The target was a thioredoxin-dependent peroxiredoxin from Betaproteobacteria.

Target sequence: MLNAAPDFELESTGNKKFRLATLGKNLVIYFYPKDDTPGCTDESLQFRDLYAEFSKMGCEIIGISRDSIKSHEKFKEKLSLPFDLLSDSEETVCELYNVIKMKNMYGKQVRGIERSTFVVDKEGNLRKEWRGVKVPNHAAEVLSFVKEL

Starting binder sequence: GEKEVKQKVKELFEQMYIDIAKAKKVGDYDKQQLIFLVIVIQIYDLLKAYSEELYKEYKKKFKGLFHFIFKNIPKLTPEELEKEINKAIKLLN

Predicted complex (target, then binder):
């Protein structure tokens, strides 16, 4: 059996829910720490700027963070994102994908989303993951992988 | 004393520059932001532990500068970051 991506359902921008198991398309999922921060803005704009190329390959994009849907709608509108953002305020999907990380920074424990990206094919199989993503050139790297599916 | 507290705050700013510059070299935006936020908390904790009045004074003095650095942290070159941090250090005088 191939490596099935964990199924989930989350509230989505556009006043709807997203369910992985019913998508039927190749999918990029990018987990990011927080709306409207410089790194998350840059990453989201990179995916926006390449969205037509992903769509040409039959691939959808979604972003996931712990922010509310209200925050996501503002962030999506501000950046004119052509794809949806999903709210995982309870961290259930973050836990399923093991993207929560604890760090000790100058004697303080810091807990949050480790920037990560997953490619799921249209059959629901996890084909690739990146963890600890460094934002520069990331969306282009993901697109290159999707082109070789 | 106050002089010693300010010297420790200066050292925290210097640590902030060094560690954020390292994170910039590897393109780690999240680490840059986290370093900034955690060290700012340490600076305010140090000031507040000395006196509430000193804390309130420097919170006001640093507010605009810290807002600028935070909003622009991945875009600032190491040289630009150093300039902004040096402005903060000068406010300690």
């Amino acid at each position: 059996m191939l490596n099935a991506a964990p199924d989930f359902e989350l509230e989505s921008t556009g006043n709807k829910k997203f369910r992985l198991a019913t998508l039927g398309k190749n999918l990029v999922i990018y987990f990011y720490p927080k709306d409207d921060t410089p790194g998350c803005t840059d990453e989201s704009l990179q995916f926006r700027d390449l969205y037509a190329e992903f769509s040409k390959m039959g691939c959808e994009i979604i972003g996931i963070s712990r922010d509310s849907i209200k925050s996501h709608e503002k962030f999506k509108e501000k950046l004119s994102l052509p794809f949806d953002l999903l709210s995982d305020s309870e961290e259930t999907v973050c836990e399923l994908y093991n993207v929560i990380k604890m760090k000790n920074m100058y004697g303080k424990q810091v807990r949050g989303i480790e920037r990560s990206t997953f490619v799921v094919d249209k059959e629901g199989n996890l084909r690739k993951e990146w963890r600890g993503v460094k934002v520069p050139n990331h969306a282009a790297e993901v697109l290159s992988f999707v082109k070789e599916l | 004393g106050e002089k010693e507290v300010k010297q420790k705050v200066k050292e925290l700013f210097e640590q902030m520059y060094i560690d954020i510059a390292k994170a910039k070299k590897v393109g780690d935006y999240d680490k840059q932001q986290l370093i900034f936020l955690v060290i700012v908390i340490q600076i305010y904790d140090l000031l507040k532990a000395y006196s509430e009045e000193l804390y309130k004074e420097y919170k006001k003095k640093f507010k605009g500068l810290f807002h600028f650095i935070f909003k622009n942290i991945p875009k600032l070159t190491p040289e630009e970051l150093e300039k902004e941090i040096n402005k903060a250090i000068k406010l300690l005088n």

All structures and changes in binding described here were predicted by computation, and none was measured.

## Step 1: Tyr29Trp

The edit Tyr29Trp, in helix 2 of the binder, left predicted affinity about the same. Tyrosine had rested against the target's Gly39, Asp42, Val135 and Pro136, with a hydrogen bond to Asp42. Tryptophan kept the packing but lost the bond, while binder Val38 gained a contact with target Lys108. The site apparently had room for a larger ring, but the starting design remained the parent sequence, the basis for the next edit.

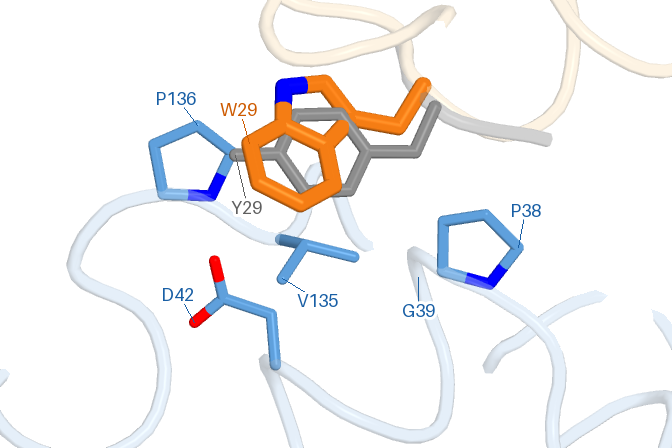
Tyr29Trp beside target Pro38, Gly39, Asp42, Val135 and Pro136, with the old side chain in gray, the new one in orange and target residues in blue. These views use one predicted model apiece and draw its polar contacts as dashes; the description keeps to bonds found in a majority of the models.

## Step 2: Ile35Phe and Phe70Tyr

Together, Ile35Phe in helix 2 and Phe70Tyr in helix 3 were predicted to impair binding. Binder Ile35 had lain against target Tyr106, whereas Phe70 only grazed target Pro38. The variant could not be placed reliably on the target, so its contacts were unknown. Crowding near Tyr106 was plausible, but neither edit could be blamed alone, and both were dropped.

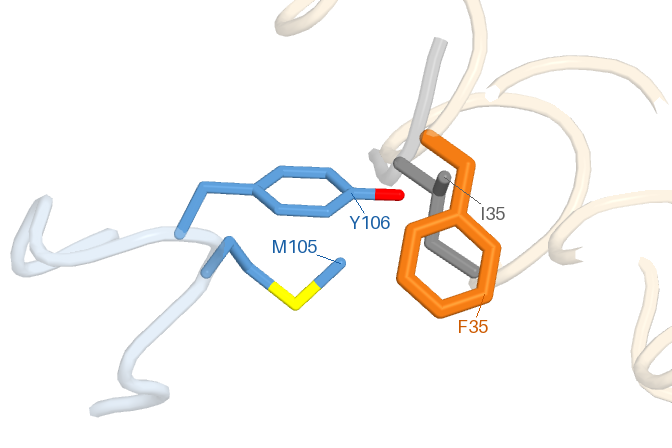
Ile35Phe beside target Met105 and Tyr106.

## Step 3: Gln42Phe

Gln42Phe in helix 2 made no appreciable difference to predicted affinity. It exchanged a hydrogen bond to the backbone of target Tyr106 for packing against target Lys108. Other contacts shifted too: binder Met16 met Tyr106, for example, while binder Gln15 and Ile39 left it. These gains and losses may have balanced, and the parent sequence was kept.

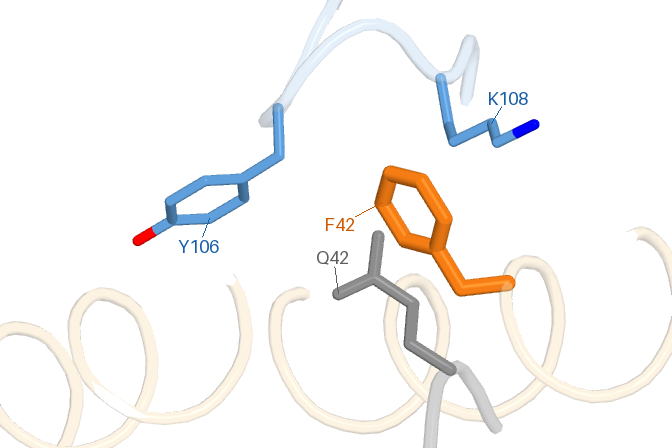
Gln42Phe with target Tyr106 and Lys108.

## Step 4: Ile35Trp

With Ile35Trp in helix 2, predicted affinity was lower. The isoleucine that had met target Tyr106 gave way to the largest side chain, and no dependable model of the complex emerged. Because this edit stood alone, it strengthened the inference from step 2 that a bulky ring fitted poorly here. Ile35 was retained.

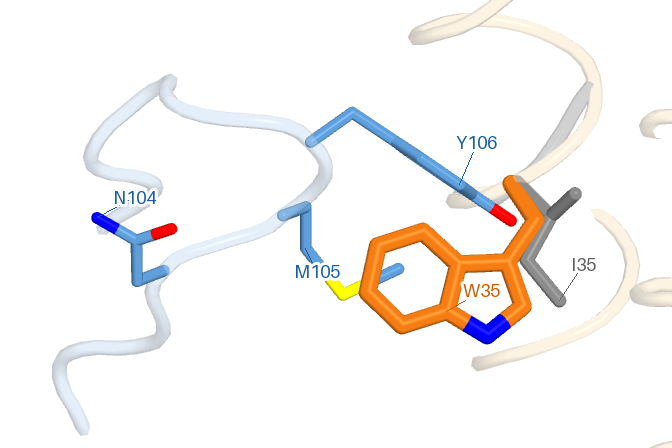
Ile35Trp, laid onto the pose of the parent sequence, near target Asn104, Met105 and Tyr106.

## Step 5: Asp19Pro

Asp19Pro in helix 1 was expected to reduce affinity greatly. Aspartate had formed a hydrogen bond with target Tyr106, and the variant had no trustworthy bound arrangement. Proline could not supply that bond, and it also lacks the backbone amide hydrogen that helps hold a helix together. Either effect could have contributed, and the edit was discarded.

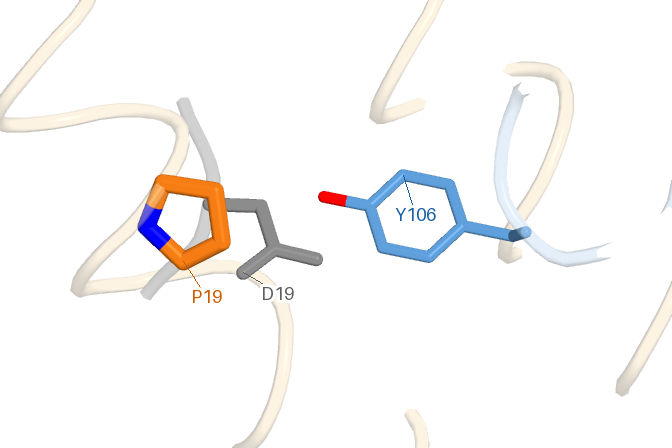
Asp19Pro with target Tyr106.

## Step 6: Ile41Glu

Ile41Glu in helix 2 was predicted to improve binding. Isoleucine had scarcely reached target Lys108, whereas glutamate lay against it and formed a salt bridge. Elsewhere, binder Asp28 lost its salt bridge to target Lys134. A flexible polar side chain probably suited the surroundings of Lys108 better than a hydrophobic one, although this comparison did not separate polarity from charge. Glu41 entered the parent sequence.

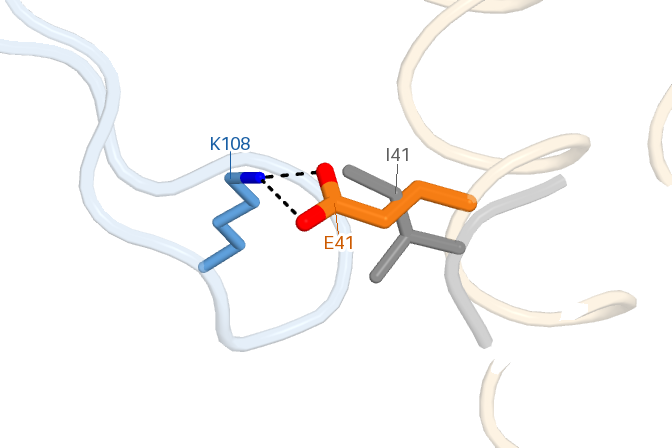
Ile41Glu beside target Lys108.

## Step 7: Tyr29Val and Leu34Ser

When Tyr29Val and Leu34Ser were combined in helix 2, predicted affinity was much lower. Tyr29 had covered the target patch around Asp42, Val135 and Pro136, and Leu34 had nestled against target Met105 and Val110. The variant's position on the target was uncertain. Shortening both side chains, and making one polar, probably sacrificed packing, but their separate costs were unknown. Neither edit was kept.

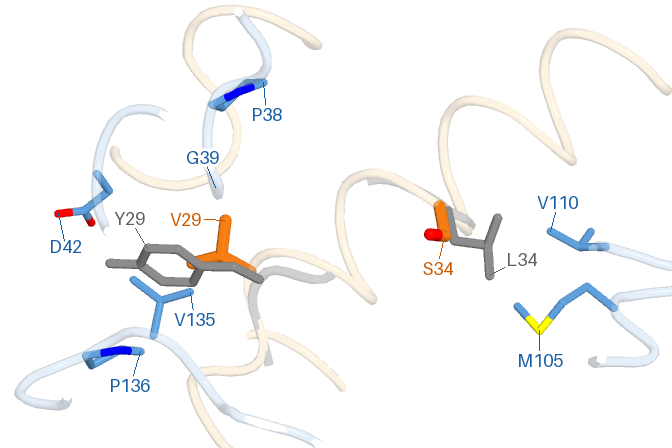
Tyr29Val and Leu34Ser, laid onto the pose of the parent sequence, with target residues including Asp42, Met105, Val110, Val135 and Pro136.

## Step 8: Val26Glu

After Val26Glu in helix 1, predicted affinity was essentially unchanged. Both valine and glutamate only brushed target Lys134, and no salt bridge formed. An opposite charge at the fringe of the interface seemed to offer little, so Val26 stayed.

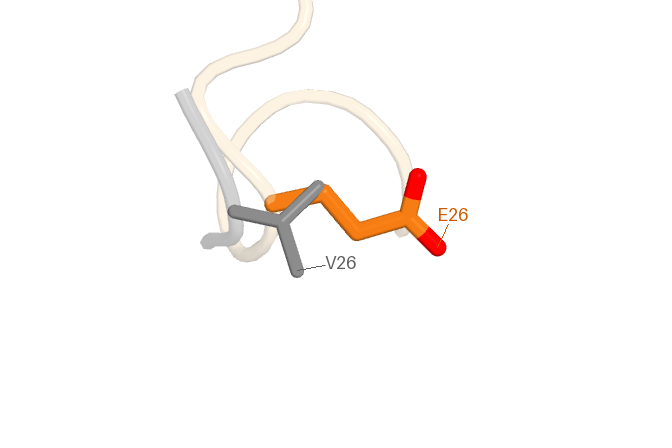
Val26Glu, with no target residue near enough to be drawn.

## Step 9: Gln33Glu and Pro74Leu

The pair Gln33Glu in helix 2 and Pro74Leu in helix 3 was expected to enhance affinity. Gln33 had made only glancing contact with target Thr37 and Pro38. Glu33 settled against Pro38 and formed a hydrogen bond to the backbone of target Gly39, a role that suits a carboxylate. Leu74 touched Pro38 as proline had, while binder Tyr29 lost its hydrogen bond to target Asp42. The new bond, a better fit of leucine, or both could have explained the gain. Both edits were carried forward.

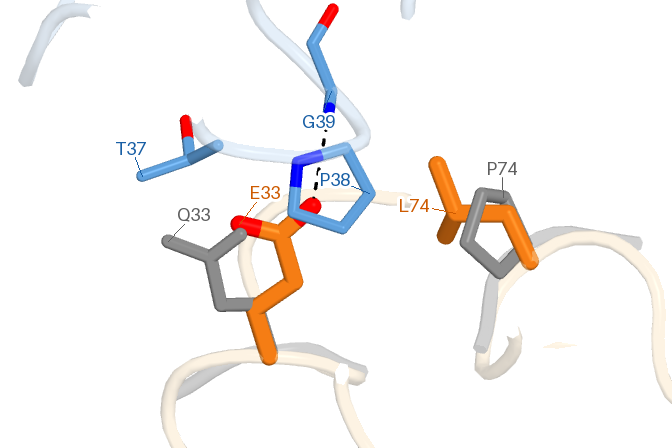
Gln33Glu and Pro74Leu around target Thr37, Pro38 and Gly39.

## Step 10: Gln42Val and Tyr50Glu

With Gln42Val and Tyr50Glu, both in helix 2, predicted affinity was much higher. Position 42 gave up its hydrogen bond to the backbone of target Tyr106 and leaned on target Lys108 instead. Binder Asp45 gained a salt bridge to that lysine, while binder Ile73 drew back from target Pro38.

Lysine has a hydrocarbon stem and a charged tip, so valine and aspartate may have complemented both parts. Position 50 made no consistent target contact before or after, but an indirect effect through charge or folding could not be excluded. The gain therefore belonged to the pair, and both joined the parent sequence.

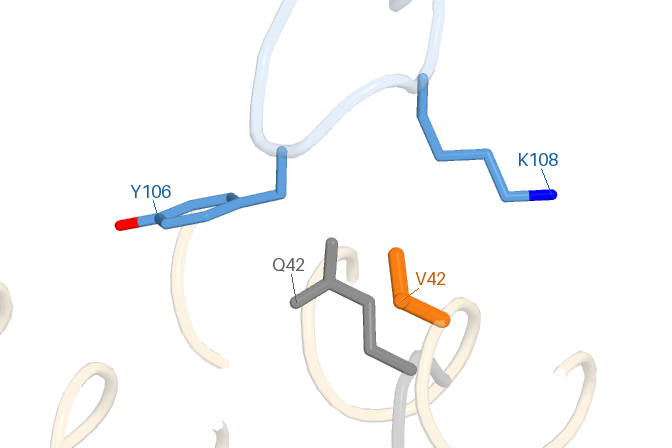
Gln42Val with target Tyr106 and Lys108.

## Step 11: Tyr29Phe and Ile73Leu

Tyr29Phe in helix 2, made with Ile73Leu in helix 3, was predicted to impair binding severely. Phenylalanine retained tyrosine's packing against target Asp42, Val135 and Pro136, and position 73 lost only a marginal contact with target Pro38. The contacts did not explain so large a change, particularly as the hydrogen bond from Tyr29 was already absent in the parent sequence. Both edits were rejected.

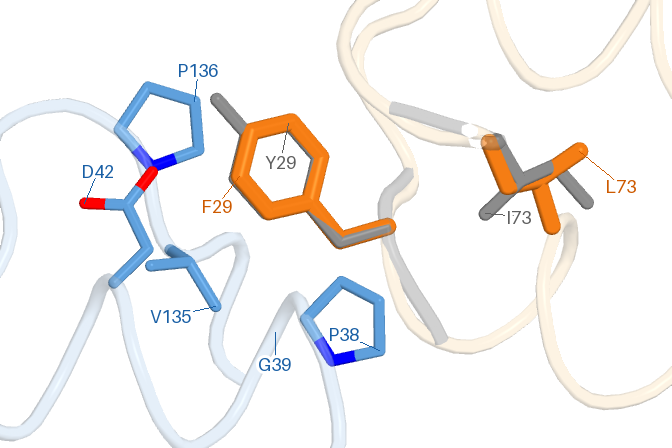
Tyr29Phe and Ile73Leu with target Pro38, Gly39, Asp42, Val135 and Pro136.

## Step 12: Asp28Asn and Ile39Ala

Combining Asp28Asn, in the loop before helix 2, with Ile39Ala, within that helix, was expected to reduce affinity. Asn28 no longer held the contact with target Lys134. Ala39 still touched target Tyr106, and binder Leu12 and Ile35 gained contacts with target Tyr106 and Met105, respectively. Losing a negative charge near lysine, or hydrophobic surface beside tyrosine, may have outweighed these additions. The parent sequence was unchanged.

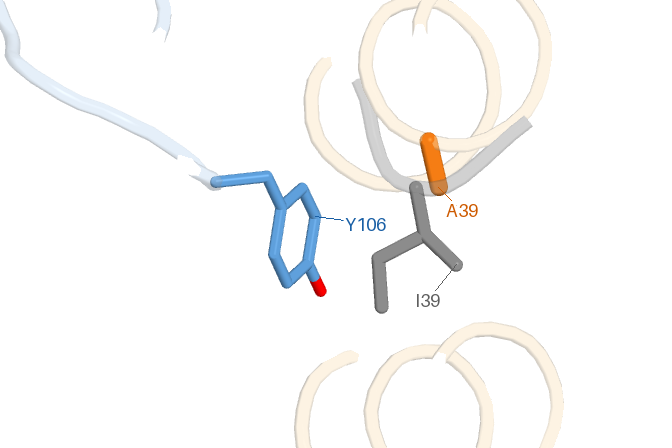
Ile39Ala beside target Tyr106.

## Step 13: Asp30Glu

For Asp30Glu in helix 2, predicted affinity was far lower. Aspartate had formed a salt bridge with target Arg115, but glutamate merely skimmed target Lys103, Ile113 and Arg115. Since the charge was the same, the extra methylene group probably moved the carboxylate out of position. Asp30 was kept.

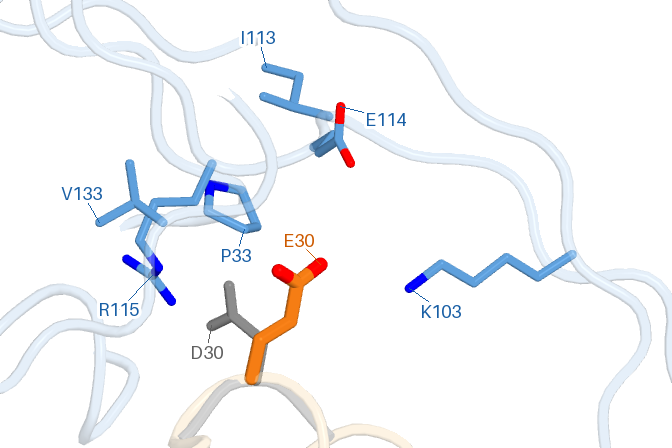
Asp30Glu among target residues including Lys103, Ile113 and Arg115.

## Step 14: Tyr29Arg and Asp30Arg

The adjacent helix 2 edits Tyr29Arg and Asp30Arg were expected to reduce affinity sharply. They removed the ring that met target Asp42, Val135 and Pro136, along with the acidic partner of target Arg115. No reliable complex was obtained, so lost packing and repulsion from Arg115 remained inferences. Neither edit was carried forward.

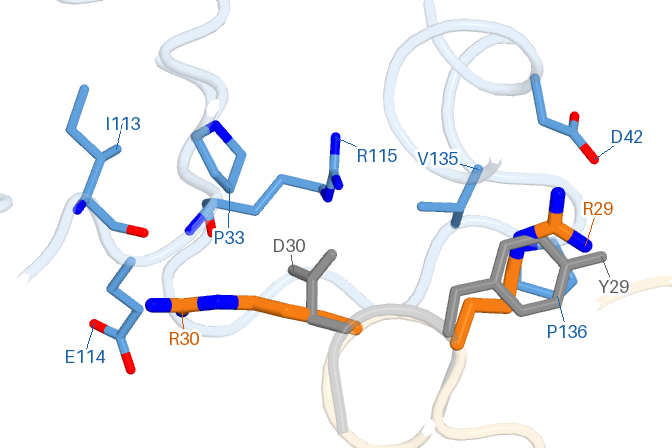
Tyr29Arg and Asp30Arg, laid onto the pose of the parent sequence, with target residues including Asp42, Arg115, Val135 and Pro136.

## Step 15: Ile35Ala and Leu47Phe

Ile35Ala and Leu47Phe, both in helix 2, together had little effect on predicted affinity. Alanine still reached target Tyr106, and position 47 had no lasting target contact in either form. Binder Tyr29 regained its hydrogen bond to target Asp42, and binder Lys31 met target Met105. Set beside steps 2 and 4, this suggested that position 35 tolerated shrinking better than enlargement. The edits were not adopted.

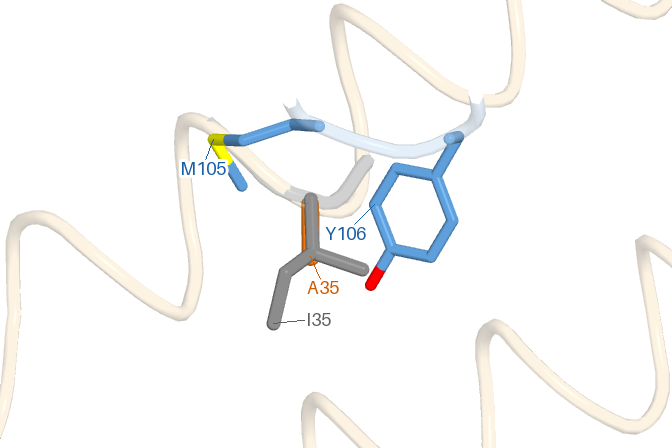
Ile35Ala near target Met105 and Tyr106.

## Step 16: Glu41Tyr

Glu41Tyr in helix 2 was predicted to impair binding greatly. Tyrosine still lay against target Lys108 but formed no salt bridge, and renewed contacts from binder Tyr29 to target Gly39 and Asp42 did not compensate. A large, rigid ring may have been a poor substitute for a flexible polar side chain here. Glu41 remained.

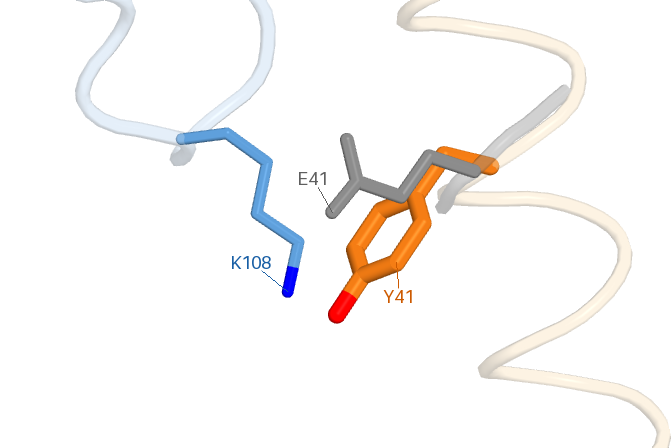
Glu41Tyr with target Lys108.

## Step 17: Leu74Phe

With Leu74Phe in helix 3, predicted affinity was lower. Phenylalanine kept leucine's contact with target Pro38 and added one with target Gly39, while binder Ile73 also closed in on Pro38. The added contacts did not account for the loss, though the ring may have fitted awkwardly. Leucine was retained.

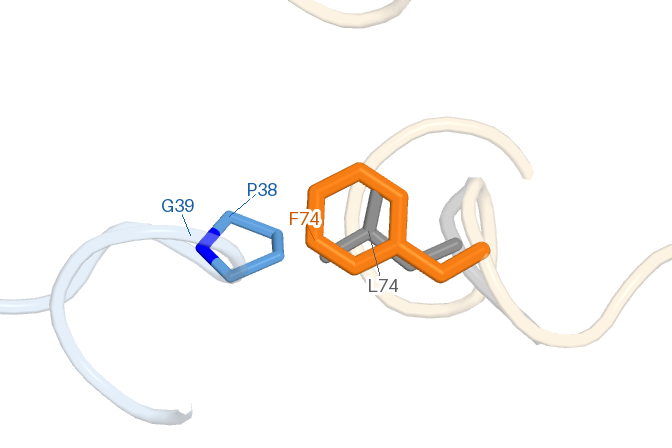
Leu74Phe beside target Pro38 and Gly39.

## Step 18: Glu41Gln

Glu41Gln in helix 2 left predicted affinity about level with that of the parent sequence. Glutamine lost the salt bridge and hardly touched target Lys108, so that bridge alone could not explain steps 6 and 16. Across isoleucine, tyrosine, glutamate and glutamine, the more consistent reading was a preference for a flexible polar side chain, charged or not. The parent sequence kept Glu41.

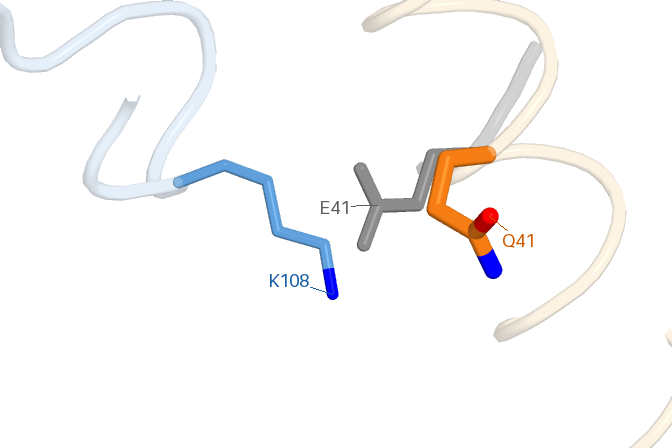
Glu41Gln near target Lys108.

## The resulting design

The best design was the parent sequence established in step 10, carrying Gln33Glu, Ile41Glu, Gln42Val, Tyr50Glu and Pro74Leu. Its predicted affinity was much higher than that of the starting design, and its interface was modelled with confidence.

Final binder sequence: GEKEVKQKVKELFEQMYIDIAKAKKVGDYDKQELIFLVIVEVIYDLLKAESEELYKEYKKKFKGLFHFIFKNILKLTPEELEKEINKAIKLLN

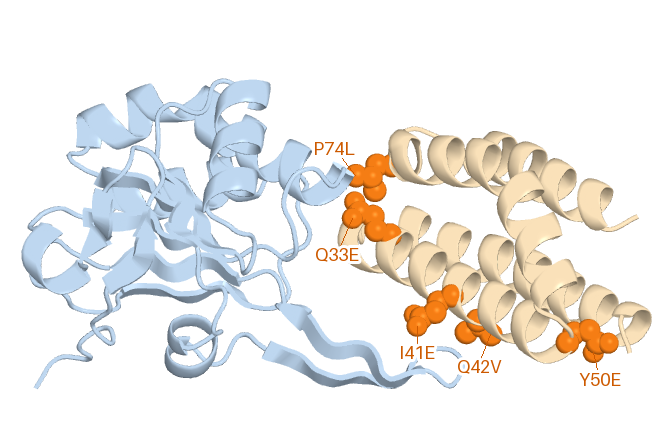
The whole final complex, with the target in pale blue, the binder in pale orange and side chains that differ from the start as orange spheres.

The predictions favored an interface carried mainly by binder helix 2. Its aliphatic residues Leu34, Ile35, Val38 and Ile39 covered the target surface formed by Met105, Tyr106 and Val110, and binder Asp19 added a hydrogen bond to Tyr106. Around target Lys108, the favored binder arrangement was glutamate or glutamine at 41, a compact valine at 42 and an acidic Asp45, although Val42 was tested only together with Glu50.

Elsewhere, the predictions favored tyrosine or tryptophan at binder position 29, against target Asp42, Val135 and Pro136, and the short aspartate at 30, opposite target Arg115. Binder Glu33 and Leu74, introduced as a pair, suited the region of target Pro38 and Gly39, while binder Asp28 stayed beside target Lys134.

The binder substitutions to avoid, on the evidence of single edits, were proline at 19, glutamate at 30, tryptophan at 35, tyrosine at 41 and phenylalanine at 74. Paired edits argued less directly against valine, arginine or even phenylalanine at 29, arginine at 30, phenylalanine at 35, neutralizing Asp28, and shortening Leu34 or Ile39. Overall, the predictions favored side chains of fitting length and polarity over added bulk.